Q: The target is the cold shock-like protein CspB: MSNKMTGLVKWFNADKGFGFISPVDGSKDVFVHFSAIQNDNYRTLFEGQKVTFSIESGAKGPAAANVIITD

The starting nanobody, numbered sequentially along its chain, is: QVQLVESGGGLVQAGGSLRLSCAASGFTFSENVMHWYRQAPGKEREWVAAIVIRRGATHYADSVKGRFTISRDNAKNTVYLQMNSLKPEDTAVYYCNVRILLGIWEQYAYWGQGTQVTVSA

Folding the sequences together gives this model.
Amino acid sequence: MSNKMTGLVKWFNADKGFGFISPVDGSKDVFVHFSAIQNDNYRTLFEGQKVTFSIESGAKGPAAANVIITD
Amino acid sequence: QVQLVESGGGLVQAGGSLRLSCAASGFTFSENVMHWYRQAPGKEREWVAAIVIRRGATHYADSVKGRFTISRDNAKNTVYLQMNSLKPEDTAVYYCNVRILLGIWEQYAYWGQGTQVTVSA
Repeated sequence: MSNKMTGLVKWFNADKGFGFISPVDGSKDVFVHFSAIQNDNYRTLFEGQKVTFSIESGAKGPAAANVIITD
Repeated sequence: QVQLVESGGGLVQAGGSLRLSCAASGFTFSENVMHWYRQAPGKEREWVAAIVIRRGATHYADSVKGRFTISRDNAKNTVYLQMNSLKPEDTAVYYCNVRILLGIWEQYAYWGQGTQVTVSA
């Protein structure tokens, strides 16, 4: 039921539109594409931001979905 | 090779303070997120705090906010956990952790050996 996770943006390349999130639960770092970010007019992340997200299957393994910046 | 070595644990009375260190080697320190976890006997490992090394951004579990401070010294490749206002509930083995990405397809988690913190009533 609960599939929401908390993580920290490890890095995000704004030019290429992707990066990785380090989950606080110690699980694998998760790929994030800018299209998964829920902000309407500002679909980017910065290194160090805290996010919530869920994991979906992707071609390159698990990928973040419904990414919301929380801090 | 990647190594994480924790130190600074010990026995302290409730209300006291300790400073833990995690000396890191074998990887590019500045590119990573360093975490502290703790594990009390019979309990699951619990996330405590993290620092995003390059920017110095810090994050804490609710149970330690306002009492613990994570920091780093880039010159020494070392992360610190300053623990103030310690409670018996903080008793645990404390581990530092980093996950290293090797390209986009491989990643490995590394843990130190842990340092025991015991807080007496």

A: All structures and outcomes here are computational predictions about the interface, not measurements.

Q: What does the binder change Arg99→Leu do in CDR3?

A: Arg99 hydrogen-bonds to the backbone of target Gly26 and Ser27, lies against Lys28 and Asp29, and bonds to Lys10 through its own backbone. With leucine, computed binding goes down sharply. No reliable pose emerges, probably because leucine cannot replace the side chain's hydrogen bonds.

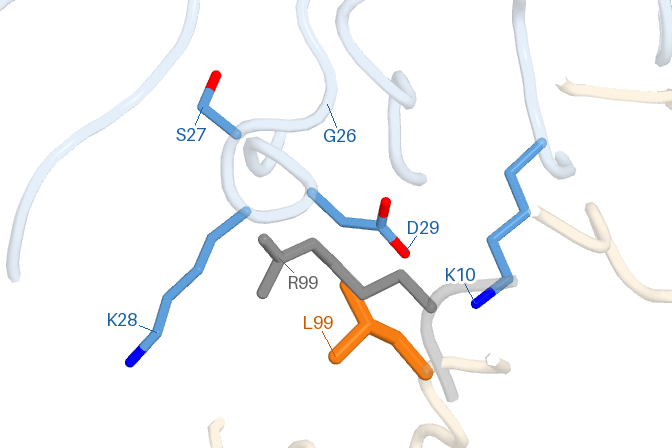
Arg99→Leu beside target Lys10 and Gly26 to Asp29, with the old side chain gray, the new orange and target residues blue. The close-ups each come from a single predicted structure, whose polar contacts are dashed; the text counts only contacts that most of the models share.

Q: What about Asn32→Gln in CDR1 with Leu101→Trp in CDR3?

A: Asn32 hydrogen-bonds to target Lys10, while Leu101 touches Lys10, Phe20 and Asp29. This candidate ranks about level, so the starting design stays. Gln32 keeps the bond, and Trp101 meets target Phe20 and bonds to Asp29 but leaves Lys10, perhaps an even trade.

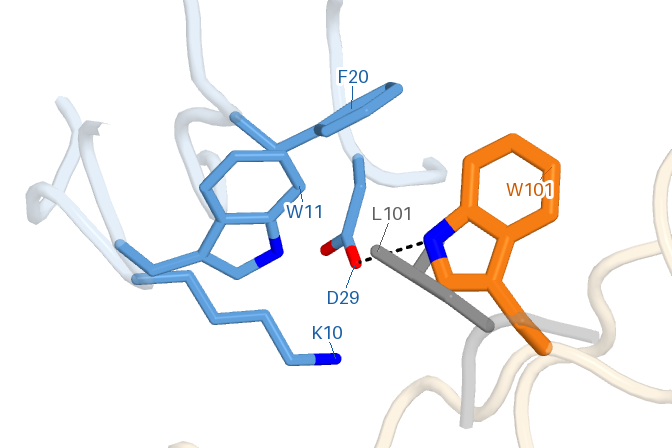
Leu101→Trp near target Lys10, Trp11, Phe20 and Asp29.

Q: And Val33→Ile in CDR1?

A: Val33 rests against target Lys10 and Ser22. The predicted effect is positive, making this the best design so far. Ile33 touches target Leu8 and Lys10, and reaching the nonpolar leucine may outweigh the hydrogen bonds lost by binder Asn32 and His35.

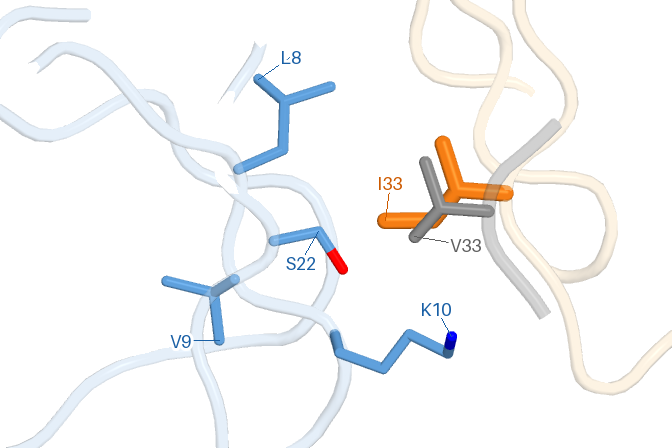
Val33→Ile near target Leu8, Lys10 and Ser22.

Q: How does Ala50→Leu in CDR2 fare?

A: Ala50 only grazes target Leu8. The candidate is expected to be a much weaker binder. It cannot be placed with confidence, which suggests too little room for leucine.

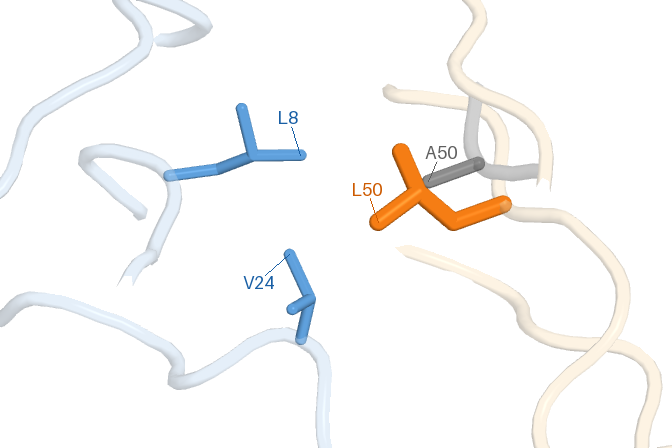
Ala50→Leu beside target Leu8 and Val24.

Q: What happens with Arg99→Tyr and Leu101→Trp?

A: Arg99 holds target Lys10 and the Gly26 to Asp29 loop, and Leu101 contacts Phe20 and Asp29. The pair ranks far lower, with no dependable pose. Since Trp101 is tolerated in an earlier candidate, losing arginine is the likelier cause.

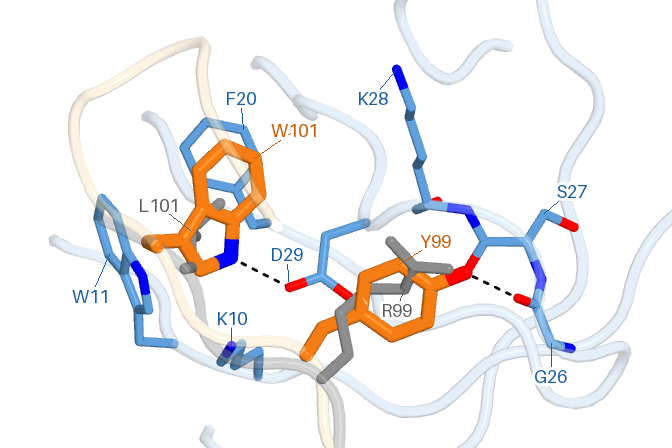
Arg99→Tyr and Leu101→Trp near target Lys10, Phe20 and Gly26 to Asp29.

Q: And Ile33→Gly?

A: Ile33 sits against target Leu8 and Lys10. Computed binding drops steeply, and the pose becomes uncertain. Glycine presumably removes that packing and may loosen CDR1.

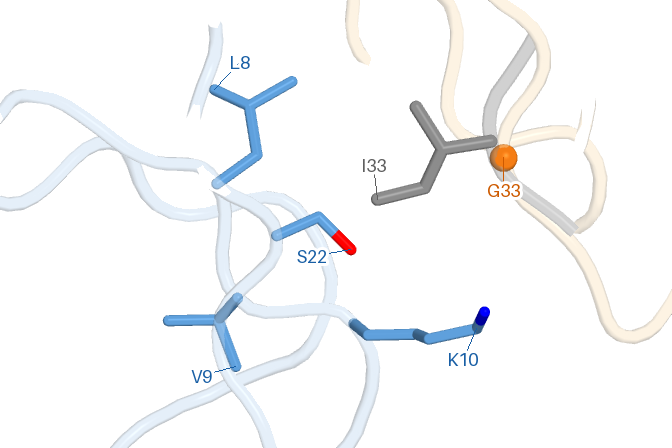
Ile33→Gly beside target Leu8, Lys10 and Ser22.

Q: What of His59→Trp in CDR2 with Arg99→Asn?

A: His59 touches target Leu8 and Lys50 and bonds to the Gly48 backbone, while Arg99 grips the loop. The predicted effect is strongly negative. Trp59 keeps those contacts and adds target Asp71. Asn99 bonds to target Ser27 and Asp29 but loses Gly26 and Lys28, so its shorter reach may be responsible, though neither change is isolated.

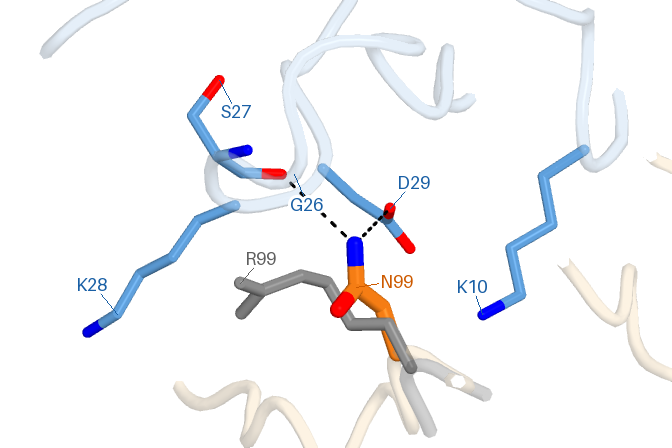
Arg99→Asn near target Lys10 and Gly26 to Asp29.

Q: How about Ile100→Leu and Gln107→Phe, both in CDR3?

A: Ile100 brushes target Lys10, and Gln107 lies against Lys28 and Asp29, bonding to the latter's backbone. This candidate ranks much lower and has no trustworthy pose. Phenylalanine cannot make that bond, a plausible cause, although Leu100 may contribute.

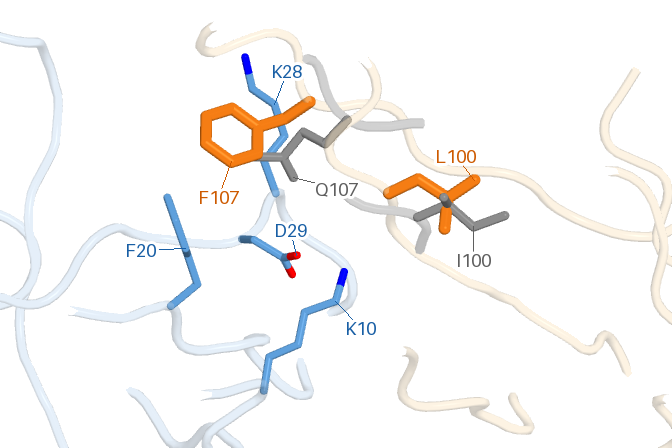
Gln107→Phe and Ile100→Leu with target Lys10, Phe20, Lys28 and Asp29.

Q: What do Ala57→Ile in CDR2 and Ala109→Asn in CDR3 do?

A: Ala57 hardly reaches target Gly48, and Ala109 has no lasting contact. Computed binding goes up, and both changes join Ile33 in the best design so far. Ile57 only skims target Glu47 and Gly48. Asn109 bonds to the target's Gly26 backbone, while binder Arg99 switches its bond from there to Pro23. Fuller pairing with this backbone may explain the gain, but the changes are not separated.

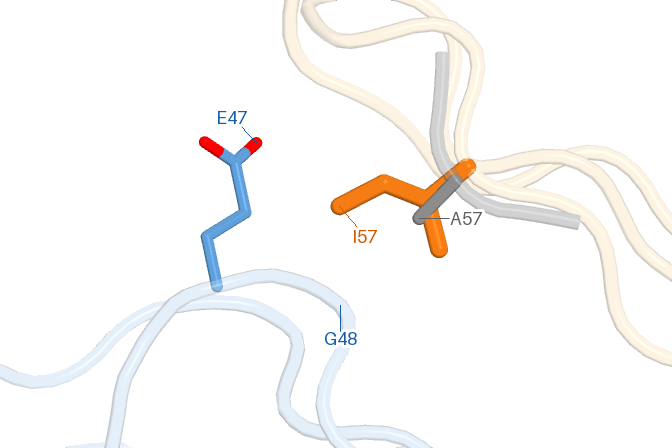
Ala57→Ile beside target Glu47 and Gly48.

Q: And Asn32→Ser and His35→Arg in CDR1, with Leu101→Tyr?

A: Asn32 lightly touches target Lys10, His35 grazes Leu8 and Ser22, and Leu101 rests on Phe20. A far weaker binder is expected. Without a reliable pose the cause is unclear, though the long Arg35 might crowd the interface.

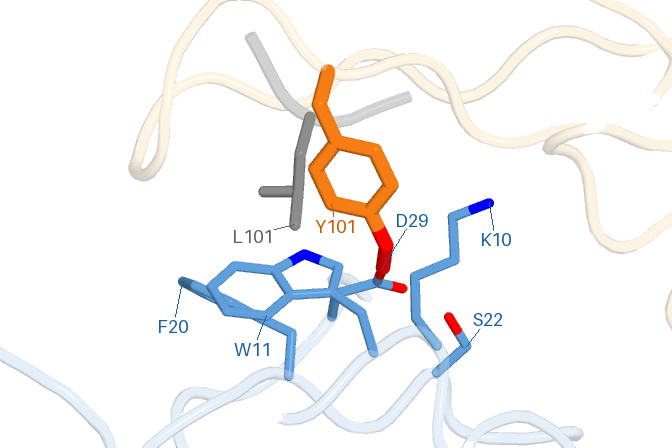
Leu101→Tyr near target Lys10, Phe20 and Asp29.

Q: What about Glu31→Val in CDR1, with Arg99→Lys and Ile104→Gly in CDR3?

A: Glu31 skims target Lys10, Arg99's side chain bonds to the backbone of target Pro23 and Ser27, and Ile104 covers Phe20. The candidate ranks far lower. Val31 stays marginal, and Lys99 keeps those bonds, adding one to target Ser22 and a salt bridge to Asp29. However, it leaves Gly26, and Gly104 gives up target Phe20, so lost packing may outweigh those gains.

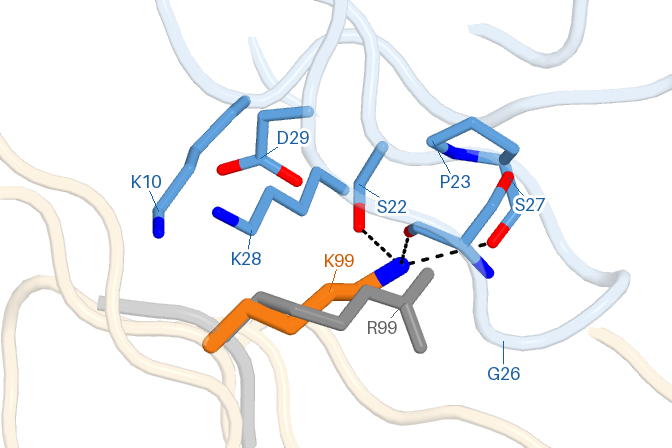
Arg99→Lys with target Ser22, Pro23, Ser27 and Asp29.

Q: How do Ile33→Val, Arg54→Leu and Ile100→Trp fare?

A: Ile33 contacts target Leu8 and Lys10, Arg54 in CDR2 forms a salt bridge with target Glu47, and Ile100 brushes Lys10. The predicted effect is very negative. Val33 trades target Leu8 for Ser22, Leu54 touches Glu47 without pairing charges, and Trp100 adds little. Losing Leu8 and the salt bridge could both matter.

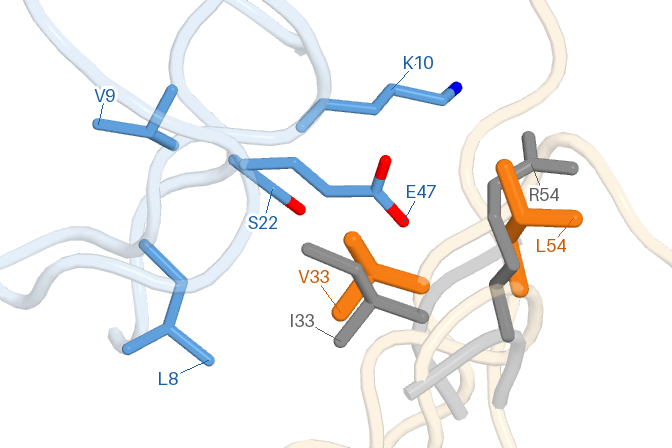
Ile33→Val and Arg54→Leu near target Leu8, Lys10, Ser22 and Glu47.

Q: And Ile33→Leu, Ala50→Lys and Arg54→Trp?

A: Ile33 meets target Leu8 and Lys10, Ala50 grazes Leu8, and Arg54 pairs with Glu47. Computed binding falls a long way, leaving no credible pose. A lysine crowded against nonpolar Leu8 and a missing salt bridge are both possible reasons.

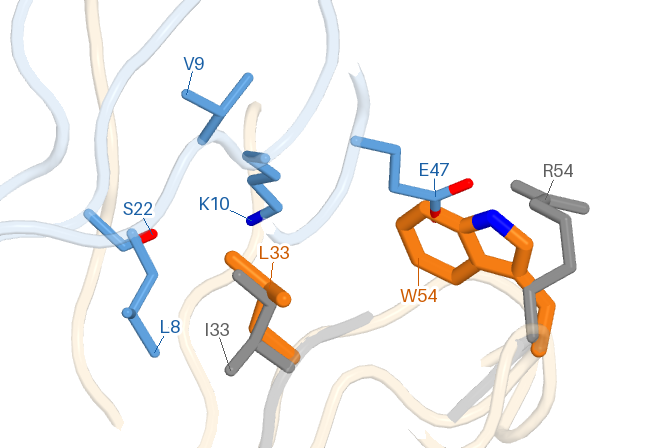
Arg54→Trp and Ile33→Leu laid onto the earlier design's pose, near target Leu8, Lys10 and Glu47.

Q: What happens with Leu101→His, Ile104→Leu and Tyr108→Glu in CDR3?

A: Leu101 and Ile104 both touch target Phe20, while Tyr108 has no steady partner. This is expected to be a stronger binder, and all three changes carry forward. His101 contacts target Lys10 and Phe20 and hydrogen-bonds to Asp29. Leu104 spreads over target Trp11, Phe18 and Phe20, binder Trp105 gains Phe20 and Phe31, and Glu108 remains unengaged. Covering the aromatic patch while satisfying its polar edge probably helps, though no single change can take credit.

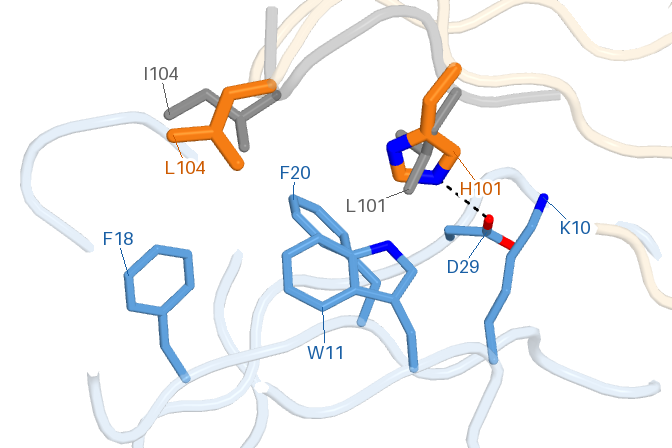
Leu101→His and Ile104→Leu with target Lys10, Trp11, Phe18, Phe20 and Asp29.

Q: What of Ile33→Ser, Arg99→Glu and Ile100→Val?

A: Ile33 lies on target Leu8 and Lys10, Arg99 holds the loop, and Ile100 skims Lys10. The candidate ranks much lower, and its placement is uncertain. Serine likely sacrifices nonpolar packing, while glutamate cannot donate arginine's hydrogen bonds and may repel target Asp29.

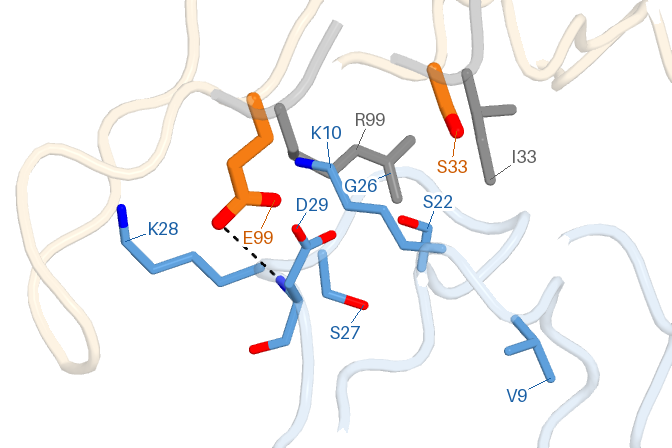
Arg99→Glu and Ile33→Ser near target Lys10, Ser22 and Gly26 to Asp29.

Q: How about Ala50→Val and Arg55→Tyr in CDR2, with Arg99→Gly?

A: Ala50 and Arg55 only brush target Leu8 and Glu47 respectively, while Arg99 spans the loop. Computed binding goes down heavily. Val50 and Tyr55 make fuller contact with those partners, but Gly99 retains only its backbone bond to target Lys10, and binder Ile33 slips off Leu8. The missing arginine is again the likeliest explanation.

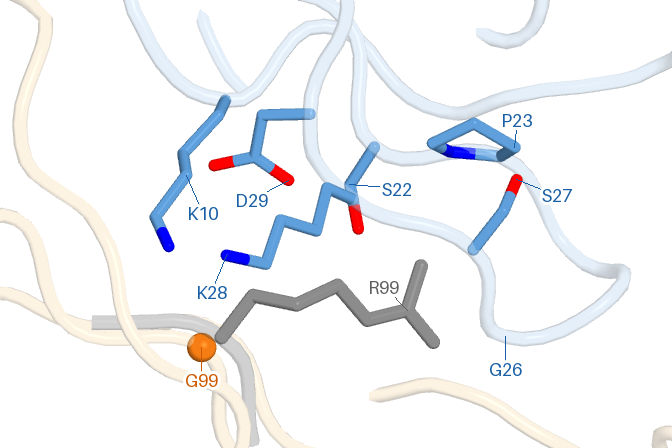
Arg99→Gly beside target Lys10, Pro23 and Gly26 to Asp29.

Q: And Met34→Ile in CDR1?

A: Met34 makes no persistent target contact. The predicted effect is roughly neutral, so the change is not kept. Ile34 makes none either, which probably explains the result.

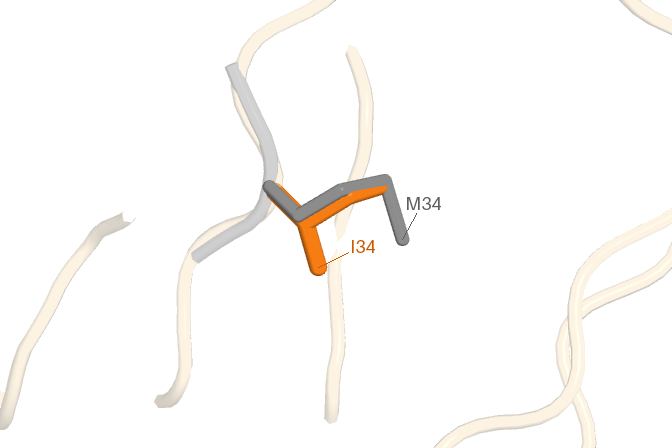
Met34→Ile, with no target residue close enough to draw.

Q: What about Met34→Ile with Arg55→Val and Trp105→Phe?

A: Met34 is out of contact, Arg55 grazes target Glu47, and Trp105 in CDR3 touches target Phe20, Phe31 and Lys60. Computed binding is about unchanged, and the best design so far stands. Val55 settles against Glu47, and Phe105 loses Lys60 but keeps both target phenylalanines, suggesting that a smaller ring can serve.

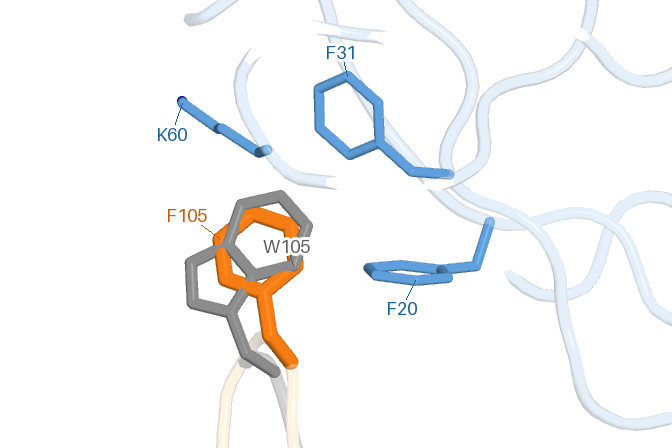
Trp105→Phe near target Phe20, Phe31 and Lys60.

Q: Which design is best overall?

A: The one carrying Val33→Ile, Ala57→Ile, Leu101→His, Ile104→Leu, Tyr108→Glu and Ala109→Asn. It ranks far higher than the start, with a confidently predicted interface: QVQLVESGGGLVQAGGSLRLSCAASGFTFSENIMHWYRQAPGKEREWVAAIVIRRGITHYADSVKGRFTISRDNAKNTVYLQMNSLKPEDTAVYYCNVRIHLGLWEQENYWGQGTQVTVSA

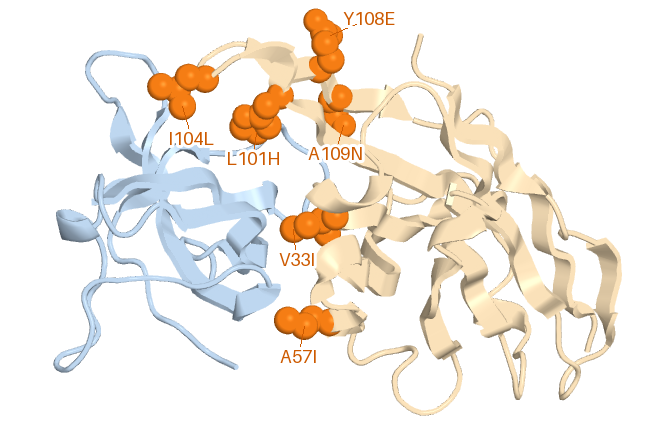
The whole final complex, target pale blue and binder pale orange, with side chains that differ from the start as orange spheres.

Q: What does this target want from a binder?

A: The predictions favor hydrogen-bond donors along the target backbone from Pro23 to Asp29, supplied by binder Arg99, Gln107, Asn109 and framework Tyr37. Arginine looks especially important: every candidate replacing Arg99 ranks far lower, although only leucine is tried alone.

They also favor nonpolar cover on the target's strands: binder Ile33 against Leu8, and Leu104 and an aromatic residue at 105 over the patch around target Phe20. Around these, binder His101 bonds to target Asp29, binder His59 to the Gly48 backbone, and binder Arg54 pairs with Glu47.

They disfavor glycine at binder position 33 and leucine at 50. Less certainly, because those changes come in combinations, they argue against losing the charge at 54, the polar side chain at 107 or the hydrophobic one at 104.